# Reshaping a nanobody against RsfS

The target is the ribosomal silencing factor RsfS from Gammaproteobacteria.

Target sequence: MNSYLRTANNPASHVIETLNDLKAQDVRTLDVSQQSSFTDFMVISTGSSTRHVSAIVDAIVLSAKHRGARVLGVEGQKAAEWVLIDLGDVVVHVMQRTAREFYDLERLWGMGANQQQAV

Starting nanobody, numbered sequentially along the chain: QVQLVESGGGLVQAGGSLRLSCGASGTTSSIDIMGWYRQASGKQRELVASIIRNGLTYYADSVKGRFTISRDNAKNTVYLQMNSLKPEDTAVYYCKAQGSSGGSHFEYWGQGTQVTVSS

Co-folded model of the target and the binder:
């Protein structure tokens, strides 16, 4: 019996795998296709420090390029407090804990729909 | 210090349109999220629409398809185009901006602008 059908077949699965490999904390995937015309999925995760956030971001970007995926934009790298990576159908947020709690993107984009559980 | 000034409110008949604008003035390193909230008499303030610095948008279910949020990054100005207005849209509409500077997070609210939709 499948207990978590959303894991390996999630459209953002390569991003989630990279996040897990880099020990990102509290990985959450939200289906925002009903709330946004910009993207289909948001993947939200936490890095423990500026250096950890930067390492995660570098790994996501390199993995995407290696797979031939387009990286449409990366914003917030200098401060590495909240880095936003636009992959088109998936937008990835890599945030330090304080930024994640302050902006509370999960509340903002999760209010009208069921959230996907991260692997 | 950031100041938010809303404009564009007023009285309109049901089925009509209004365009709200909110300009941010003052010194800030980054405004990451701008949004519109509304508060009808006797009710809690509710999120209407929100936009992140990369263009990612959110809409409350009650306004999706009728309202459009947009942002002019050069002017730090957010707009709310409100079409097909209903009496239920009557409220004070508030602009909110969230951001960070030097590792500190800030949140500012405008003074509000009244929107009244008559049947």
């Amino acid at each position: 019996m499948n207990s978590y059908l959303r894991t390996a077949n999630n459209p953002a699965s390569h991003v989630i795998e990279t996040l897990n490999d880099l020990k990102a904390q509290d990985v959450r995937t939200l289906d925002v296709s009903q709330q946004s015309s910009f993207t289909d999925f948001m993947v939200i995760s936490t890095g423990s420090s500026t250096r950890h956030v930067s390492a995660i971001v570098d790994a996501i970007v390199l993995s995407a390029k290696h797979r031939g995926a387009r990286v449409l934009g990366v914003e917030g790298q200098k401060a590495a407090e909240w880095v936003l990576i636009d992959l088109g159908d998936v937008v990835v947020h890599v945030m330090q804990r304080t930024a994640r709690e302050f902006y509370d993107l999960e509340r903002l984009w999760g209010m009208g729909a069921n959230q996907q559980q991260a692997v | 210090q950031v100041q938010l000034v809303e404009s564009g409110g007023g009285l309109v008949q049901a089925g009509g349109s209004l365009r709200l604008s909110c300009g941010a003035s003052g010194t800030t390193s980054s405004i990451d999220i701008m949004g519109w909230y509304r508060q009808a008499s006797g009710k809690q303030r509710e999120l209407v629409a929100s936009i992140i610095r990369n263009g990612l948008t959110y809409y409350a279910d009650s306004v999706k398809g009728r309202f459009t949020i947009s942002r002019d990054n050069a002017k730090n100005t957010v707009y709310l185009q409100m079409n097909s207005l209903k009496p239920e849209d009557t409220a004070v509409y508030y602009c909110k901006a969230q951001g960070s500077s030097g590792g500190s997070h800030f949140e500012y609210w405008g003074q509000g602008t009244q929107v009244t939709v008559s049947s």

All structures and binding effects here are computed predictions, and experiments might show something different.

## 1. Y58Q

How does Y58Q, in the binder's CDR2, affect recognition of the target? Predicted recognition improves. The tyrosine rests against target L108 and W109. Glutamine keeps the W109 contact and hydrogen-bonds to the backbone of L108, a bond that may repay the loss of the ring. Binder D61 and E107 also pick up contacts with target A113 and F102, respectively. This becomes the working design.

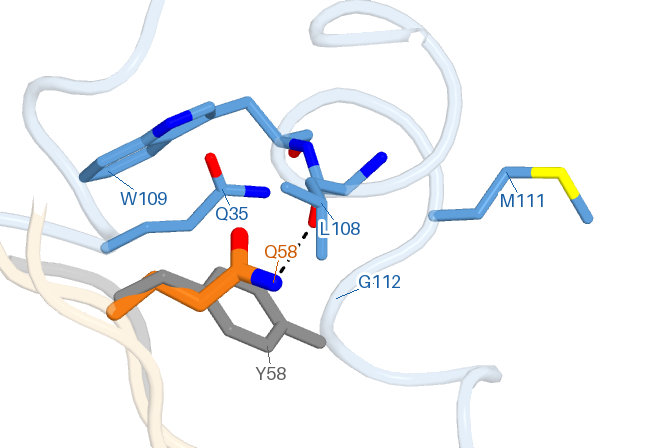
Y58Q near target L108 and W109, with the old side chain gray, the new one orange and target residues blue. In every panel, a dashed line is a polar contact in that particular model; the text follows the consensus of the predictions, so the two can differ.

## 2. L56R

Suppose L56R goes into the same loop: what happens to binding? Predicted binding falls sharply. The leucine sits among target F38, M42 and W109, whereas the arginine variant cannot be placed reliably on the target. A long, charged side chain probably finds nothing in this oily patch to replace the water it must shed. The working design keeps L56.

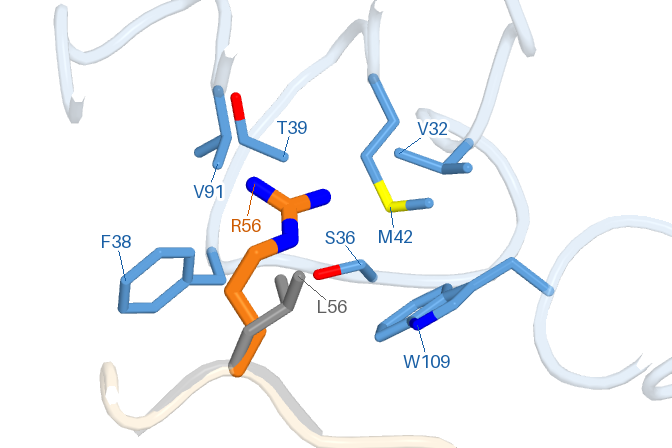
L56R laid onto the earlier design's pose, near target F38, M42 and W109.

## 3. R53Y

Does the CDR2 swap R53Y raise, lower or preserve binding? It is predicted to lower it. Arginine forms a salt bridge with target E75, hydrogen-bonds to the backbones of E75 and W82, and leans on W82. Tyrosine lies against target E75, W82 and L84 but makes none of those polar bonds. Ring contact seems a poor exchange for a positive charge beside an acid, and R53 stays.

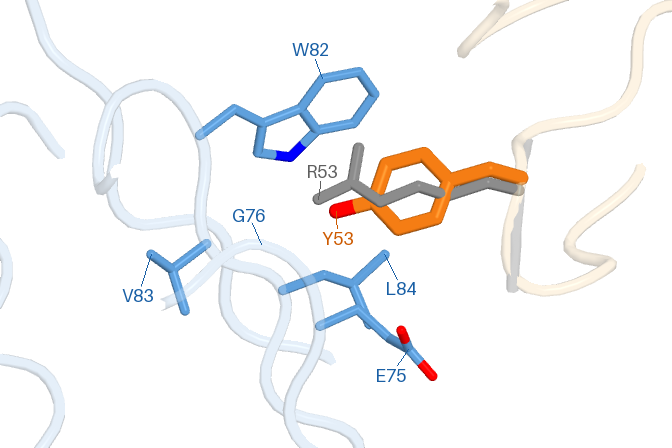
R53Y beside target E75, W82 and L84.

## 4. D32H, Q98E and G99D

Is binding lost with D32H in CDR1 plus Q98E and G99D in CDR3? Yes, modelled binding declines steeply. All three original residues meet target Y103: D32 hydrogen-bonds to it, Q98 presses against it and F102, and G99 bonds to it through its own backbone. The variant has no dependable binding arrangement. Two new acids beside aromatic rings may be costly, but no single swap can be blamed, and all are dropped.

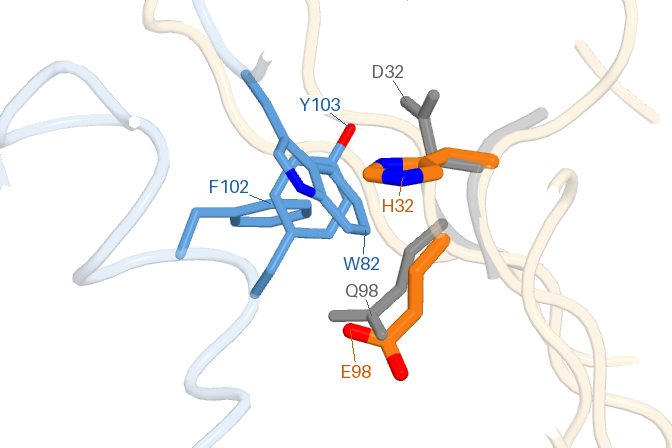
D32H and Q98E laid onto the earlier design's pose, near target W82, F102 and Y103.

## 5. D32I

Does D32I, alone in CDR1, improve binding? No, it makes predicted binding much worse. Aspartate touches target W82 and Y103 and hydrogen-bonds to the latter. Isoleucine might look like a natural partner for two rings, yet this design finds no convincing fit. Its branched side chain cannot form a hydrogen bond, which suggests that the position needs a polar tip. The swap is discarded.

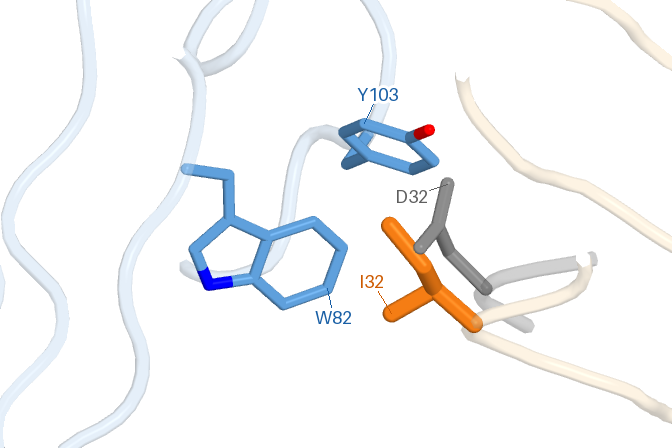
D32I beside target W82 and Y103.

## 6. Q58L

What does Q58L, back in CDR2, do for recognition? Computed recognition improves. Leucine gives up the bond to the backbone of target L108, keeps W109 and adds Q35. Elsewhere, binder K64 gains a bond to the backbone of target S33, while binder R53 loses its bond to the target E75 backbone and binder D61 leaves target A113. Nonpolar packing may offer a second way to occupy this site. L58 joins the working design.

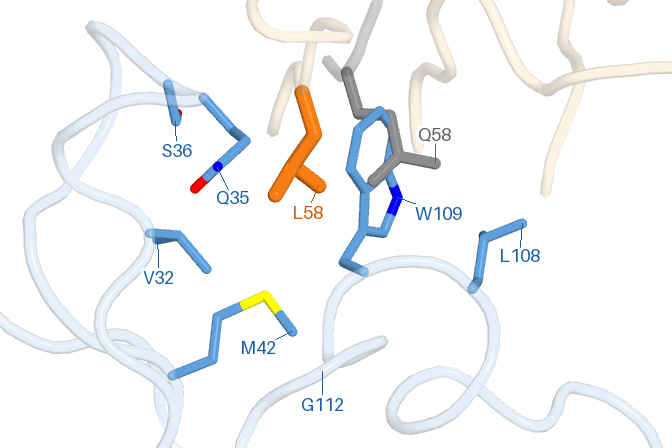
Q58L among target Q35, L108 and W109.

## 7. H105M

Will H105M in CDR3 raise binding, lower it or leave it alone? It lowers it, by prediction. Histidine contacts target A99 and F102. Methionine keeps both and adds target T98, and binder Q98 gains a bond to the backbone of target F102. These contacts do not explain the decline, so a fuller interface is no guarantee of a better design. H105 is retained.

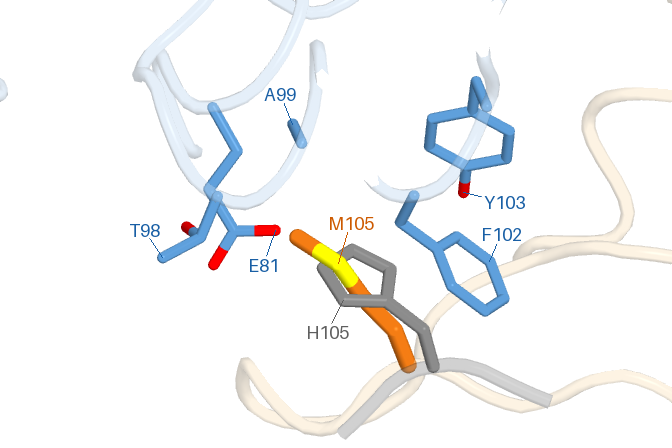
H105M beside target T98, A99 and F102.

## 8. F106W

Is binding lost with the neighbouring CDR3 swap F106W? No, a gain is predicted. Both rings only graze target F102. The new contacts appear in CDR2, where binder R53 meets target L84 and binder L56 meets target M42. The larger ring may therefore act indirectly, adjusting how the nanobody sits. W106 is carried forward.

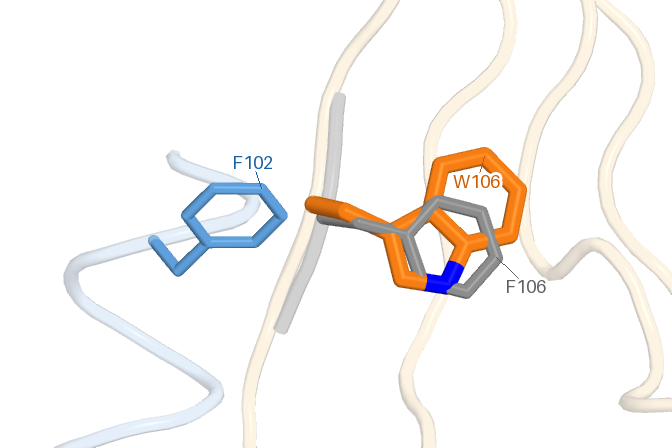
F106W near target F102.

## 9. G55W, T57F and Q98Y

Do G55W and T57F in CDR2, together with Q98Y in CDR3, improve binding? No, expected binding worsens. Glycine hardly reaches the target, whereas tryptophan hydrogen-bonds to target E75 and spreads over L84, D86 and V91. Binder F57 keeps its backbone bond to target S36 and adds F38, and binder Y98 keeps the glutamine's partners. However, binder L56 loses target F38 and M42. The added bulk may displace that leucine, though the swaps cannot be judged separately. None is kept.

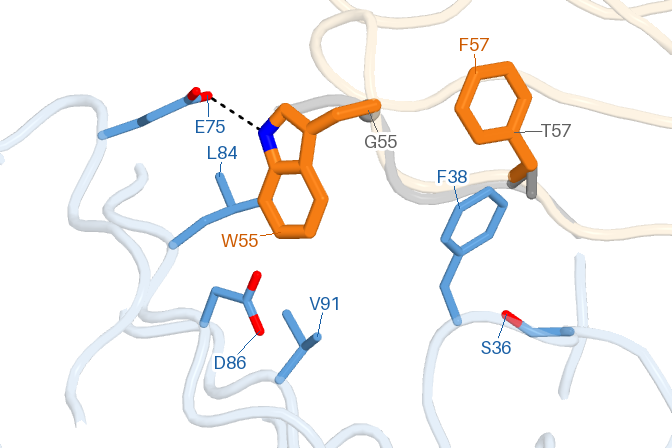
G55W and T57F near target F38, E75, L84 and D86.

## 10. L58Q

If L58Q returns glutamine to CDR2, what happens to binding? Predicted binding decreases greatly. By now the leucine nestles against target V32, Q35, S36 and W109. Glutamine holds only Q35 and W109, and its earlier bond to the target L108 backbone does not return. Binder L47 and S50 also lose target W109. These losses apparently outweigh the gains, which include a salt bridge from binder R53 to target E75. The working design is unchanged.

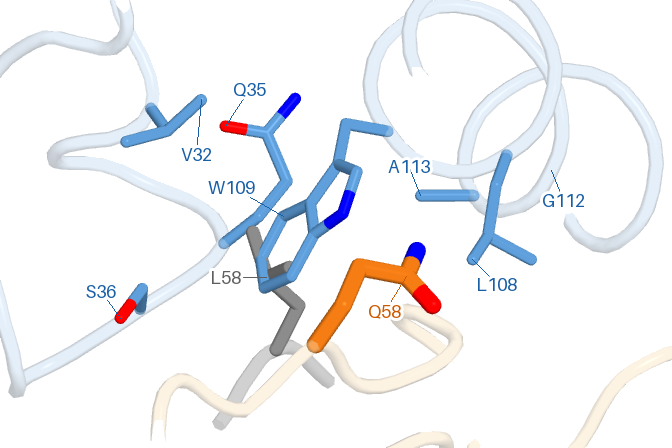
L58Q among target V32, Q35, S36 and W109.

## 11. D32N, G55L and L58Q

How does recognition respond to D32N in CDR1 combined with G55L and L58Q in CDR2? Modelled recognition improves. Asparagine preserves the aspartate's contacts with target W82 and Y103, hydrogen bond included, without the charge. Binder L55 reaches the nonpolar target L84, and binder Q58 this time bonds to the backbone of target L108 while touching W109.

Binder L47 and S50 again lose target W109, but binder I52 now meets it, binder I33 reaches target L108, and binder R53 pairs with target E75. Since L58Q alone fares so badly, its value seems to depend on its companions, though their shares cannot be separated. All three enter the working design.

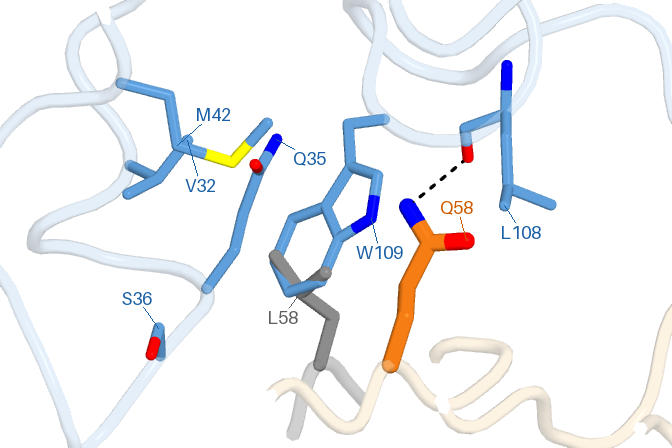
L58Q near target Q35, L108 and W109.

## 12. I33E

Does I33E in CDR1 strengthen, weaken or preserve binding? It is predicted to weaken it severely. Isoleucine tucks against target W82, Y103 and L108, and with glutamate no trustworthy complex emerges. The likely cost is burying a negative charge among largely nonpolar side chains with no positive partner. I33 stays.

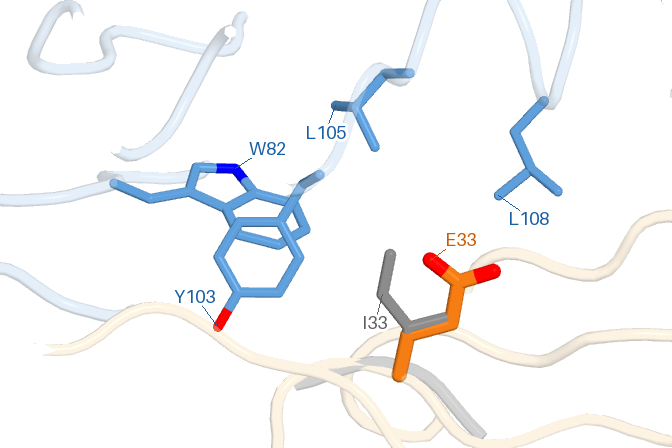
I33E laid onto the earlier design's pose, near target W82, Y103 and L108.

## 13. I33A, L55Y and Q58F

Is binding lost with I33A in CDR1 plus L55Y and Q58F in CDR2? Yes, computed binding declines heavily. Alanine holds none of the isoleucine's three partners steadily. Binder Y55 touches target D86 in place of L84, and binder F58 lies against target L108 and W109 without the hydrogen bond. The salt bridge to target E75 also disappears. A gap left by the short alanine is one plausible cause among several, and the set is rejected.

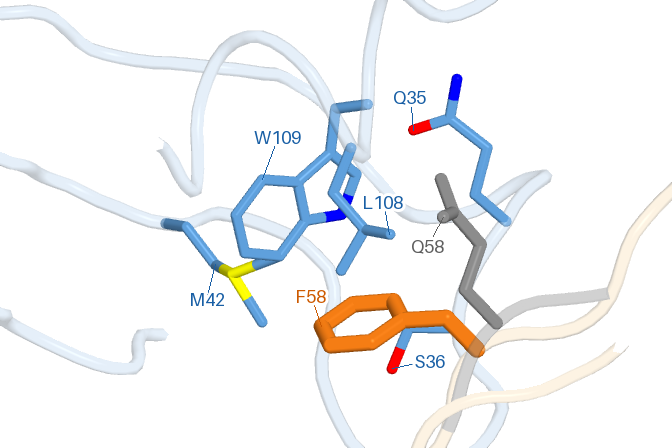
Q58F beside target L108 and W109.

## 14. I52K

Does I52K in CDR2 improve binding? No, predicted binding becomes far worse. Isoleucine touches two target tryptophans, W82 and W109, while the lysine variant settles into no reliable position. As at binder positions 33 and 56, a charge probably sits badly where a hydrocarbon side chain covers nonpolar surface. I52 remains.

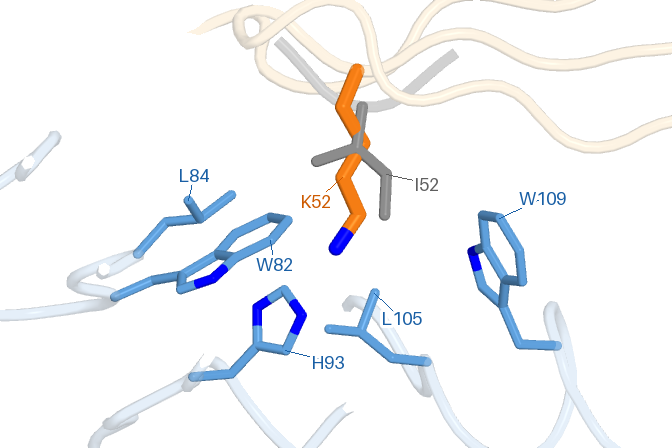
I52K laid onto the earlier design's pose, near target W82 and W109.

## 15. N32Y

Say N32Y is introduced in CDR1: where does binding go? It drops a long way in the prediction. Tyrosine still touches target W82 and Y103, but hydrogen-bonds to E81 instead of Y103. Binder S100 also switches to target E81, giving up its own bonds to Y103. The large ring appears to disrupt a polar network that the compact aspartate and asparagine both fit. N32 is kept.

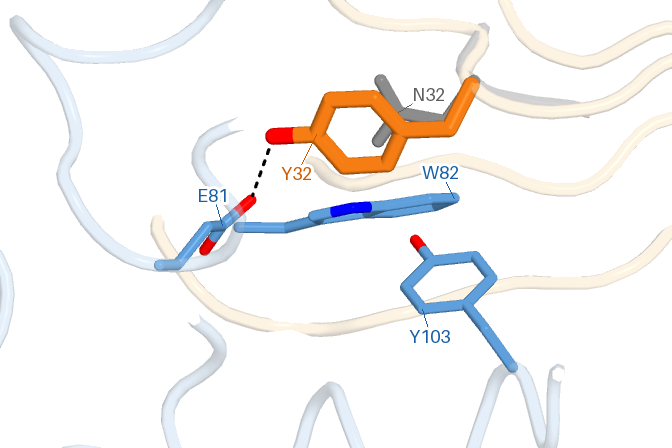
N32Y beside target E81, W82 and Y103.

## 16. L55F

Does L55F in CDR2 raise, lower or preserve binding? It is expected to roughly preserve it. Either side chain rests on target L84, which suggests that both supply adequate nonpolar contact. Binder T57, Q58 and Y59 gain contacts around target Q35 and S36, while binder H105 loses a hydrogen bond to target T98. With no clear advantage, the working design keeps L55.

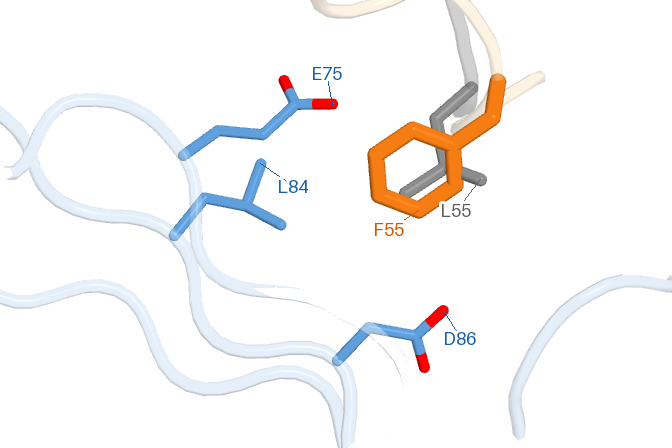
L55F near target E75, L84 and D86.

## What RsfS wants from a binder

The best overall is design 11, which differs from the start by D32N, G55L, Y58Q and F106W. Its interface is confidently modelled, and it is predicted to bind far better than the starting nanobody.

Final sequence: QVQLVESGGGLVQAGGSLRLSCGASGTTSSINIMGWYRQASGKQRELVASIIRNLLTQYADSVKGRFTISRDNAKNTVYLQMNSLKPEDTAVYYCKAQGSSGGSHWEYWGQGTQVTVSS

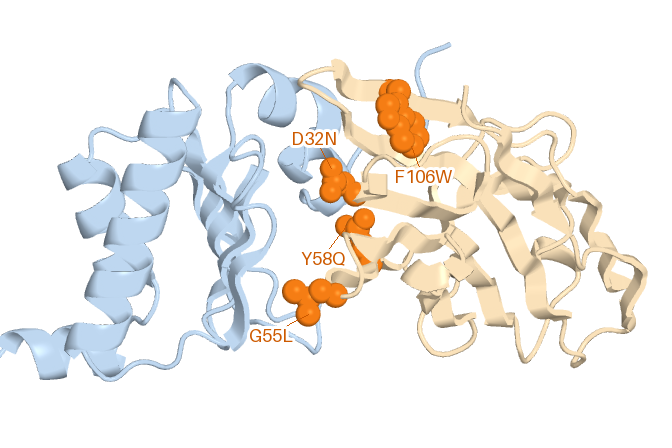
The final complex, with the target pale blue, the binder pale orange and the side chains that differ from the start as orange spheres.

The predictions favor a hydrophobic centre, with binder I33, I52 and L56 covering target W82, V91, Y103, L108 and W109. Beside it, leucine or phenylalanine at binder position 55 serves about equally against target L84.

Around that centre they favor well-placed polar groups: arginine at binder position 53 for target E75, and a compact hydrogen-bonding residue at 32 that joins binder G99 and S100 in holding target Y103. Binder position 58 takes leucine or glutamine depending on context, with glutamine doing well when it reaches the target L108 backbone. In CDR3, histidine is preferred to methionine at 105 and tryptophan to phenylalanine at 106, for reasons their direct contacts leave unclear.

The predictions argue against charges in the hydrophobic centre, and against trading the bonds to target E75 and Y103 for extra bulk, even when the new side chain touches more of the target.